# Fitting a Minibinder to NrdR

The surface this binder covers on NrdR, a transcriptional repressor from Pseudomonadota, is mostly helical, with loops and strands at its edges. It mixes nonpolar side chains with lysines and arginines.

Target sequence: MKCPFCSHLETQVIETRVFEDAASIRRRRQCAACSKRFTTYERSDVSFPAVVKKDGRRVEYGHDKLLASFKLALRKRPVSTGRIDSAIERIEEKLLNLGLREVPSSRIGELVMRELKKLDKVAYIRFASVYRSFEGIDDFRALVDEVRK

Starting minibinder, 84 residues: EKLEIEKEGNYYVIRFPLDKDTLIFKFEDEEGAKELKEFLEKHKDEYKEILDGNPEAIELFLDYVKLYFLWLGYPLIAKVEKRQ

This is the structural model for those sequences.
């Protein structure tokens, strides 16, 4: 690795520390030419697949969209933020393990439905009415009736 | 009657009038606003029938539309204002 002080190409690792989460590594380096010390950080460079919408549009995967989906489906439901975060982590792990450049949005929708089914039946019904087919009036009437119970 | 899309600053705005309230939907993306216009007009009278005088149904409708359009790729801001 190039020295940031003198541009010499050879620097030596003199200390390595793995952080508690095991997600990143801190290295202390020393330049072979000027003897100055500096710190580098190392983490995996992974990318989520792009999401292909029903109309063929290609968009980036968004953690915030997934979180918003859970929050809207679980509004006023007794489900902790920790359980939501864990569900999202499981989905993201599955997406990364596919090893694909692209996934259809329907695949992500299926993962969300599986997690919501574990978390809350009402939230599962809310999301499924949007995800599977939006016929509008009948699905919305059923949702209103379900909530009034 | 047909709903109108009005540009207000950076937003494309649709106002859906009920008897006592007006539902307001704001999109940054005009295509999202066009999709909602068609969605609302398809069953306009049925939505009004369910929503008029029912604050819980209105709240659910706003959440339902937000979730649907989020998955279409057109996030929106939704709110309700009382008519005078």

All structures and binding outcomes here are computed predictions, with no affinity measurements behind them. Each candidate is made from, and compared with, the parent sequence, meaning the best design so far. Mutations always belong to the binder.

## Binder helices 2 and 3

Problem: In binder helix 3, D63 forms a salt bridge with target R75, and Y64 rests against target S129, V130 and F140. What follows from D63T with Y64W?

Solution: The candidate ranks higher and becomes the parent sequence. T63 only grazes NrdR, while W64 spreads across target V130, F134, D139, F140 and L143. The larger ring may outweigh the lost salt bridge, though neither mutation is tested alone.

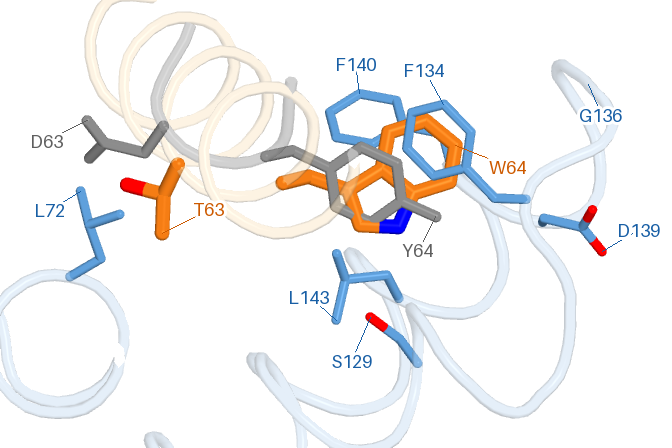
Y64W and D63T near target L72, F134, F140 and L143, with old side chains gray, new ones orange and target residues blue. The close-ups each come from a single predicted structure, whose polar contacts are dashed; the text follows the consensus of the predictions, so the two can differ.

Problem: Binder Y47, in helix 2, leans on target I137. How does Y47W compare?

Solution: It is expected to be a stronger binder, and the mutation stays. W47 keeps target I137 and adds G136 and F140, probably burying more nonpolar surface under its broader ring.

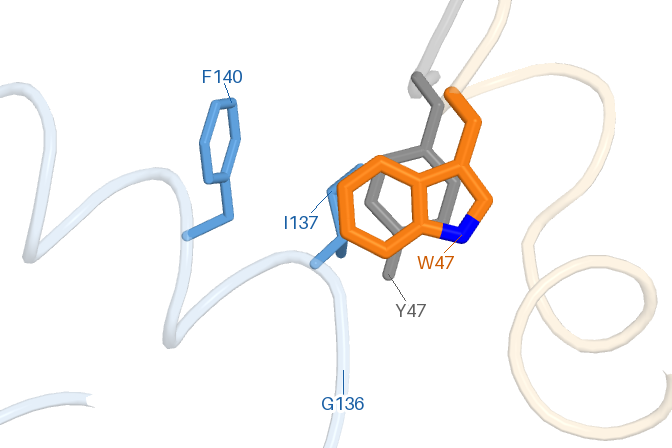
Y47W beside target G136, I137 and F140.

Problem: Binder L70, in helix 3, lies against target K65, A68 and S69. What does L70R do?

Solution: It ranks far lower and is dropped. The complex cannot be modelled reliably, so the new contacts are unknown. Replacing a nonpolar side chain with a positive charge near target K65 is a plausible cause.

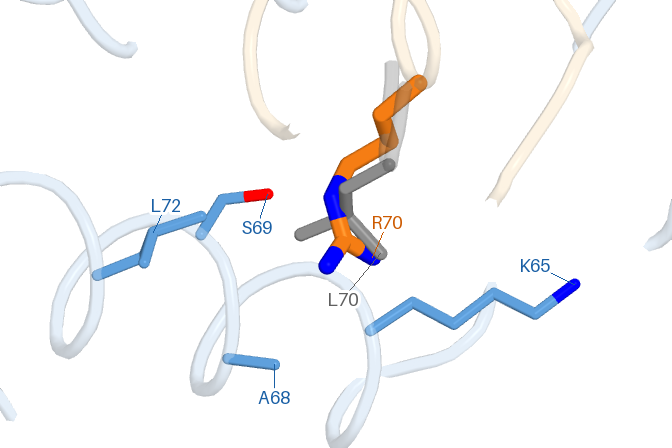
L70R with target K65, A68, S69 and L72.

Problem: In the same helix, binder V65 brushes target F134, and the backbone of binder L72 hydrogen-bonds to target R57. Where do V65T and L72A place the candidate?

Solution: It ranks lower, and neither is kept. The backbone bond survives, but T65 has no lasting contact. Binder F39 and W47 lose target G136, and binder W64 loses target D139, suggesting a shift in fit that either mutation could cause.

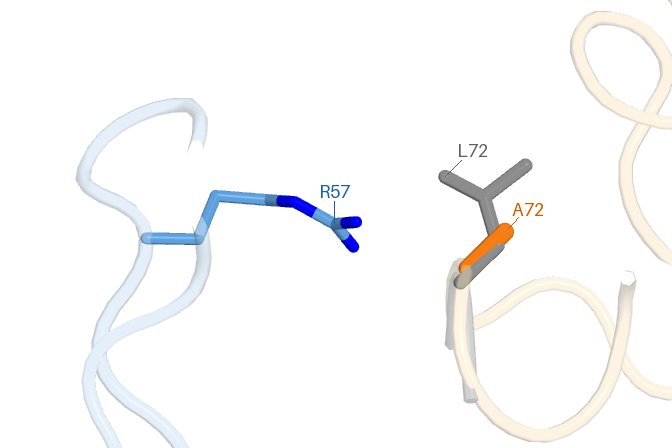
L72A next to target R57.

Problem: Binder H43 sits in a loop against target I137. What comes of H43S?

Solution: A stronger binder is expected, so S43 joins the parent sequence. Serine only skims target I137, and the contacts do not explain the gain.

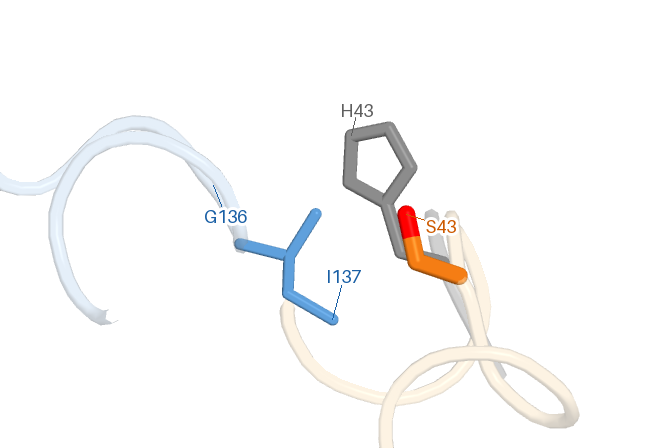
H43S near target G136 and I137.

## Aromatic side chains facing target V130, F134 and F140

Problem: Binder Y68, in helix 3, touches target V130 and F134. How does Y68L fare?

Solution: This candidate is expected to be a much weaker binder and is set aside. Leucine touches the same pair and binder T63 gains target L72, but binder F39 loses target E135 and binder W64 loses target D139. The ring may help seat the surrounding interface.

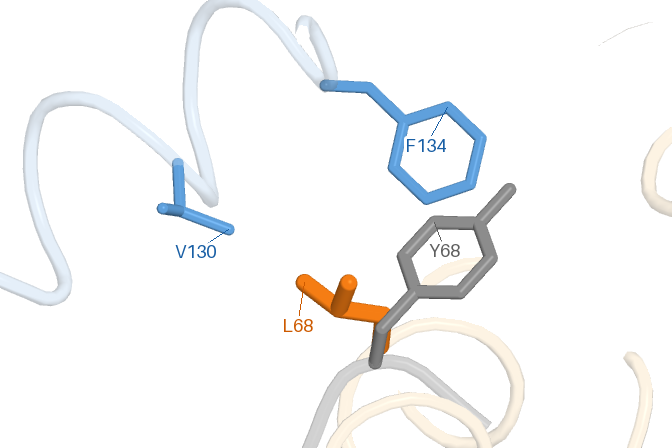
Y68L facing target V130 and F134.

Problem: Binder F61, also in helix 3, meets target F140. What happens with F61I?

Solution: It ranks far lower, so F61 remains. Isoleucine still reaches target F140, but binder W64 loses target D139 and F140, and binder F39 loses target E135. A flat ring may support W64 in a way a branched side chain cannot.

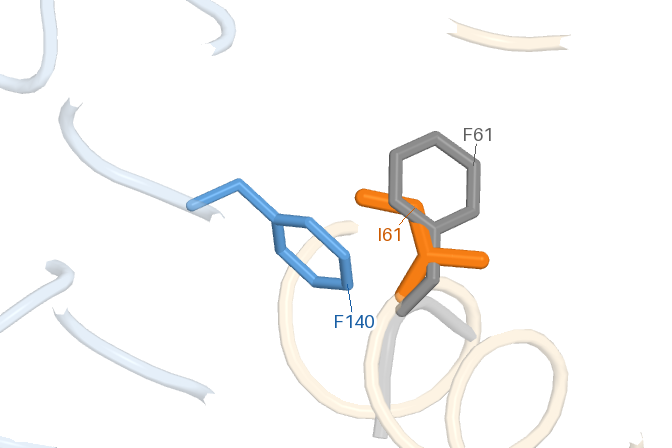
F61I beside target F140.

Problem: With binder F61 against target F140 and binder K66 against target L72, what is the effect of F61Y plus K66F?

Solution: A much weaker binder is expected, and both are discarded. Each keeps its partner and binder Y74 gains target R57, but binder E59 no longer rests against target K76, and binder W64 loses a hydrogen bond to target S129. The added hydroxyl may suit its nonpolar surroundings poorly, or the new ring may disturb the fit.

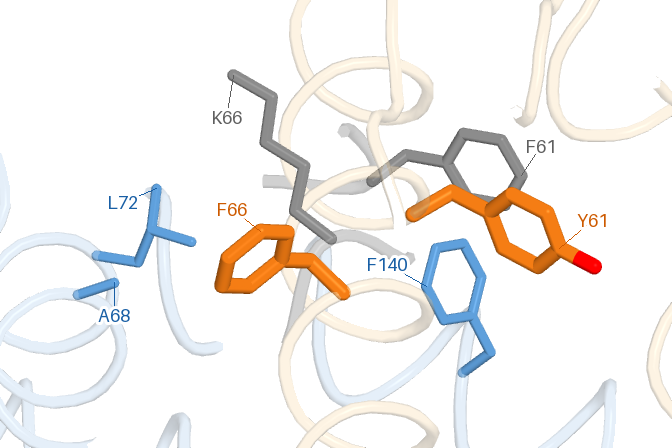
K66F and F61Y with target A68, L72 and F140.

## The target's strands and loops

Problem: Binder V65 lightly touches target F134, and binder G73, in the loop after helix 3, grazes target K53. How do V65I and G73Y compare?

Solution: The pair ranks far lower and is not kept. Y73 reaches target K53, V59 and K65, while I65 has no steady partner. Binder F39, F69 and W71 lose packing with target E135, F134 and S69, respectively. The loop may need glycine's flexibility, or isoleucine may crowd the helix.

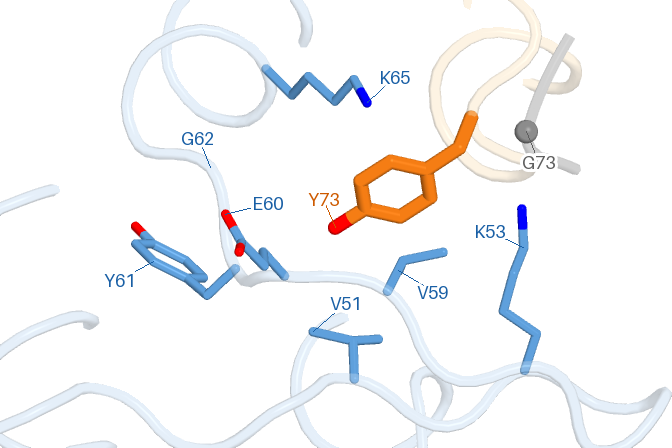
G73Y near target K53, V59 and K65.

Problem: Binder L72, at the end of helix 3, bonds through its backbone to target R57. What about L72Q?

Solution: The candidate ranks higher and takes over as the parent sequence. The backbone bond persists. Binder W71 trades target Y131 for V130, binder Y68 loses target V130, and binder W64 loses its bond to target S129. These shifts offer no clear explanation.

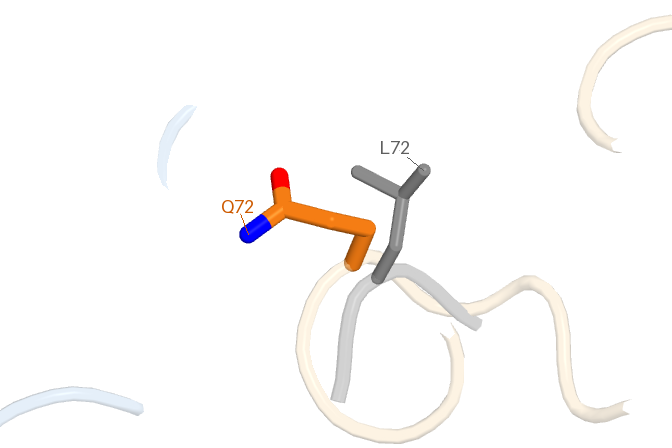
L72Q, with no target residue close enough to be drawn.

Problem: Binder F39, in helix 1, covers the target loop at F134, E135 and G136. Where does F39M land?

Solution: It ranks about the same, and F39 is retained. Methionine covers the same residues, suggesting that a long nonpolar side chain can stand in for the ring.

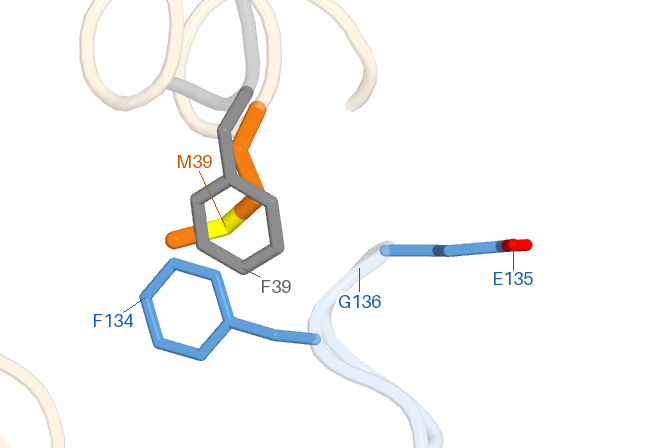
F39M against target F134, E135 and G136.

## Along the face of binder helix 3

Problem: Binder A57 just reaches target F140, while binder K66 lies along target L72. What do A57L and K66Q bring?

Solution: Together they are expected to give a stronger binder, and both carry forward. L57 meets target V144, and Q66 keeps target L72 while hydrogen-bonding to target R75. Among other shifts, binder L60 gains target R126, and binder W64 regains target S129 and V130. Replacing a positive charge near an arginine with a hydrogen-bond partner plausibly helps, though K66Q is not tested alone.

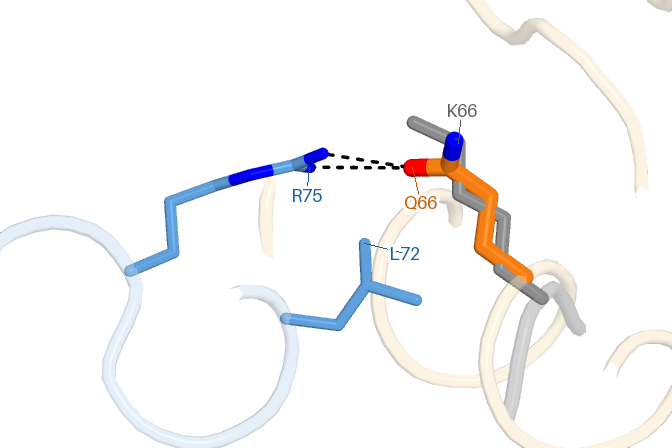
K66Q beside target L72 and R75.

Problem: Binder L60 nestles among target R126, F140, L143 and V144. How does L60W fare?

Solution: It ranks lower, leaving L60 in place. Tryptophan keeps target F140 and V144 and adds V147, but gives up R126 and L143. It may be too bulky to settle where leucine does.

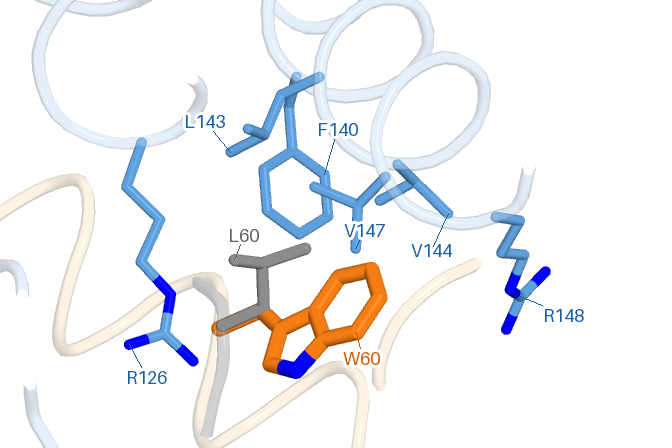
L60W among target R126, F140, L143, V144 and V147.

Problem: Binder L67 contacts target S69, L72, A73, R126, F127 and V130, and binder F69 touches target F134. What results from L67M with F69Y?

Solution: The candidate is expected to be a weaker binder and is dropped. M67 loses target S69, while Y69 keeps target F134. Methionine may fill the site less snugly, but the added hydroxyl could also contribute.

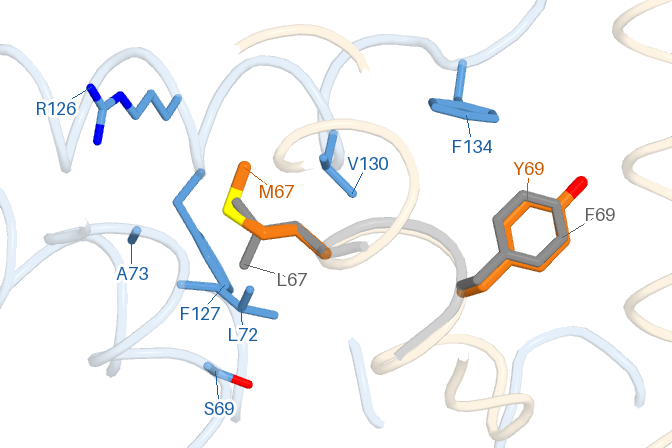
L67M and F69Y with target S69, L72, F127, V130 and F134.

Problem: Binder L62 has only slight contact with target R75, while binder L67 occupies the site around target L72, F127 and V130. What of L62Y with L67V?

Solution: This pair ranks far lower, so the parent sequence stands. Y62 finds no stable contact, and V67 retains only target F127 and V130. Binder W71 loses target K53 and K65, and binder L60 loses target R126. Valine probably reaches too little of the site, although L62Y may share the blame.

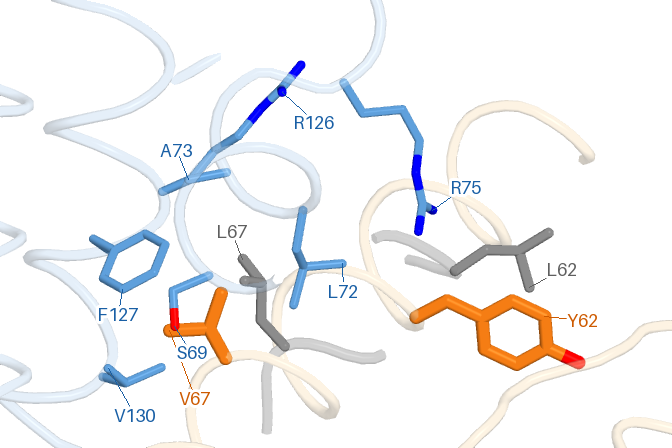
L67V and L62Y near target L72, R75, F127 and V130.

## The target's F134 loop and adjoining helix

Problem: Binder F39 still spans target F134, E135 and G136. What does F39A do?

Solution: It is expected to be a much weaker binder and is not adopted. Alanine touches only target F134, and binder L60 loses target R126. A methyl group seems too small to cover this loop.

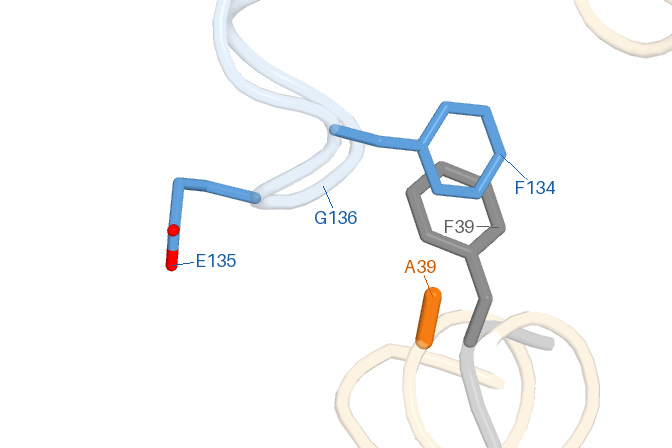
F39A beside target F134, E135 and G136.

Problem: Binder L57, in helix 3, rests on target V144. How does L57K compare?

Solution: The ranking is essentially unchanged, and L57 stays. Lysine gives up target V144 and sits near the like charge of target R148, while contacts elsewhere come and go. This tolerance hints that K66Q matters more than A57L in their joint gain.

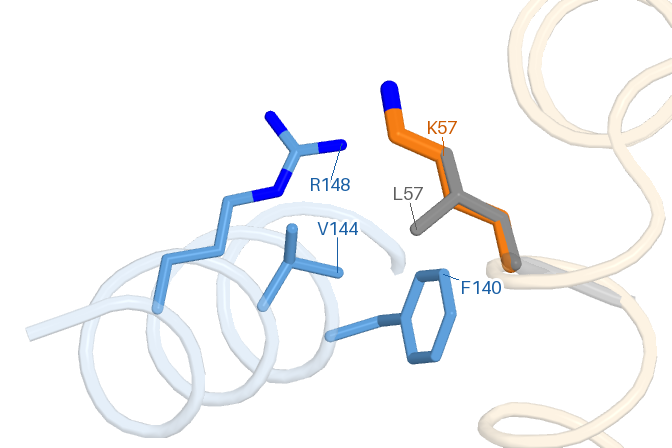
L57K near target F140, V144 and R148.

Problem: The parent sequence now includes L57 and Q66, with F39 against target F134, E135 and G136. How does F39M fare in this setting?

Solution: It again ranks about level, so F39 remains. Methionine preserves the loop contacts, and the gains and losses elsewhere, several around target V130, appear to balance.

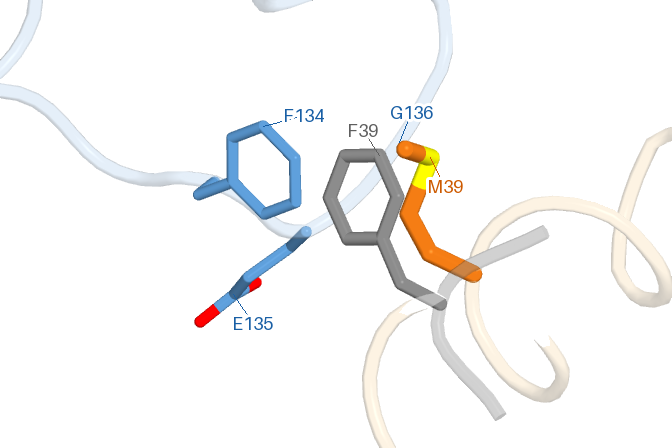
F39M with target F134, E135 and G136.

Problem: At that same contact with target F134, E135 and G136, what follows from F39Q?

Solution: The candidate ranks lower and is set aside. Glutamine holds only target F134, and binder L60 trades target R126 for V147. Since glutamine is close to methionine in size, its polarity is the likelier drawback.

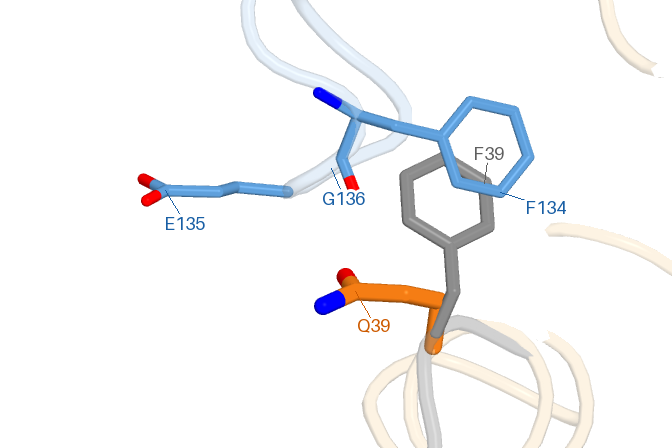
F39Q facing target F134, E135 and G136.

## The whole interface

The best design carries H43S, Y47W, A57L, D63T, Y64W, K66Q and L72Q. It ranks far higher than the starting design, and its interface is predicted with confidence.

Final sequence: EKLEIEKEGNYYVIRFPLDKDTLIFKFEDEEGAKELKEFLEKSKDEWKEILDGNPELIELFLTWVQLYFLWQGYPLIAKVEKRQ

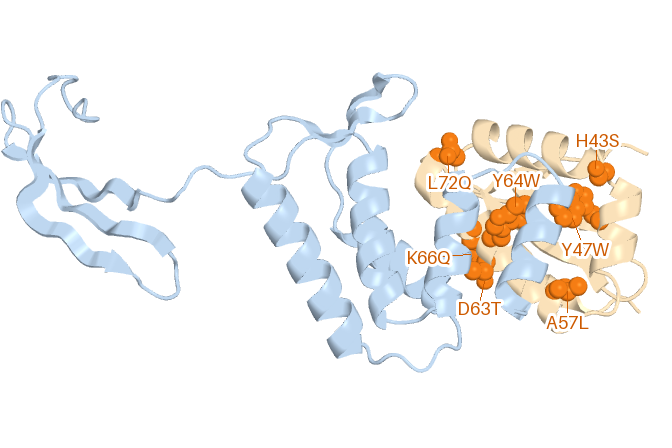
The final complex, with the target pale blue, the binder pale orange and side chains that differ from the start as orange spheres.

The predictions favor a broad nonpolar face around target F140, with tryptophans at binder positions 47 and 64, leucine at 60 and phenylalanine at 61. Around target F134, they favor tyrosine at binder position 68 and a large nonpolar residue, phenylalanine or methionine, at 39. Binder L67, L70 and the unvaried W71 carry the neighbouring patch, which includes target K65, S69 and F127.

Near target R75, the favored design offers neutral hydrogen-bond partners, binder T63 and Q66, though each arrives alongside another mutation. At the edges, the predictions prefer binder S43 and Q72 and accept leucine or lysine at position 57.

In the binder, they disfavor alanine or glutamine at 39, tryptophan at 60, aliphatic replacements for the rings at 61 and 68, and arginine at 70. On the less certain evidence of paired mutations, they also favor leaving binder V65, L67 and G73 as they are.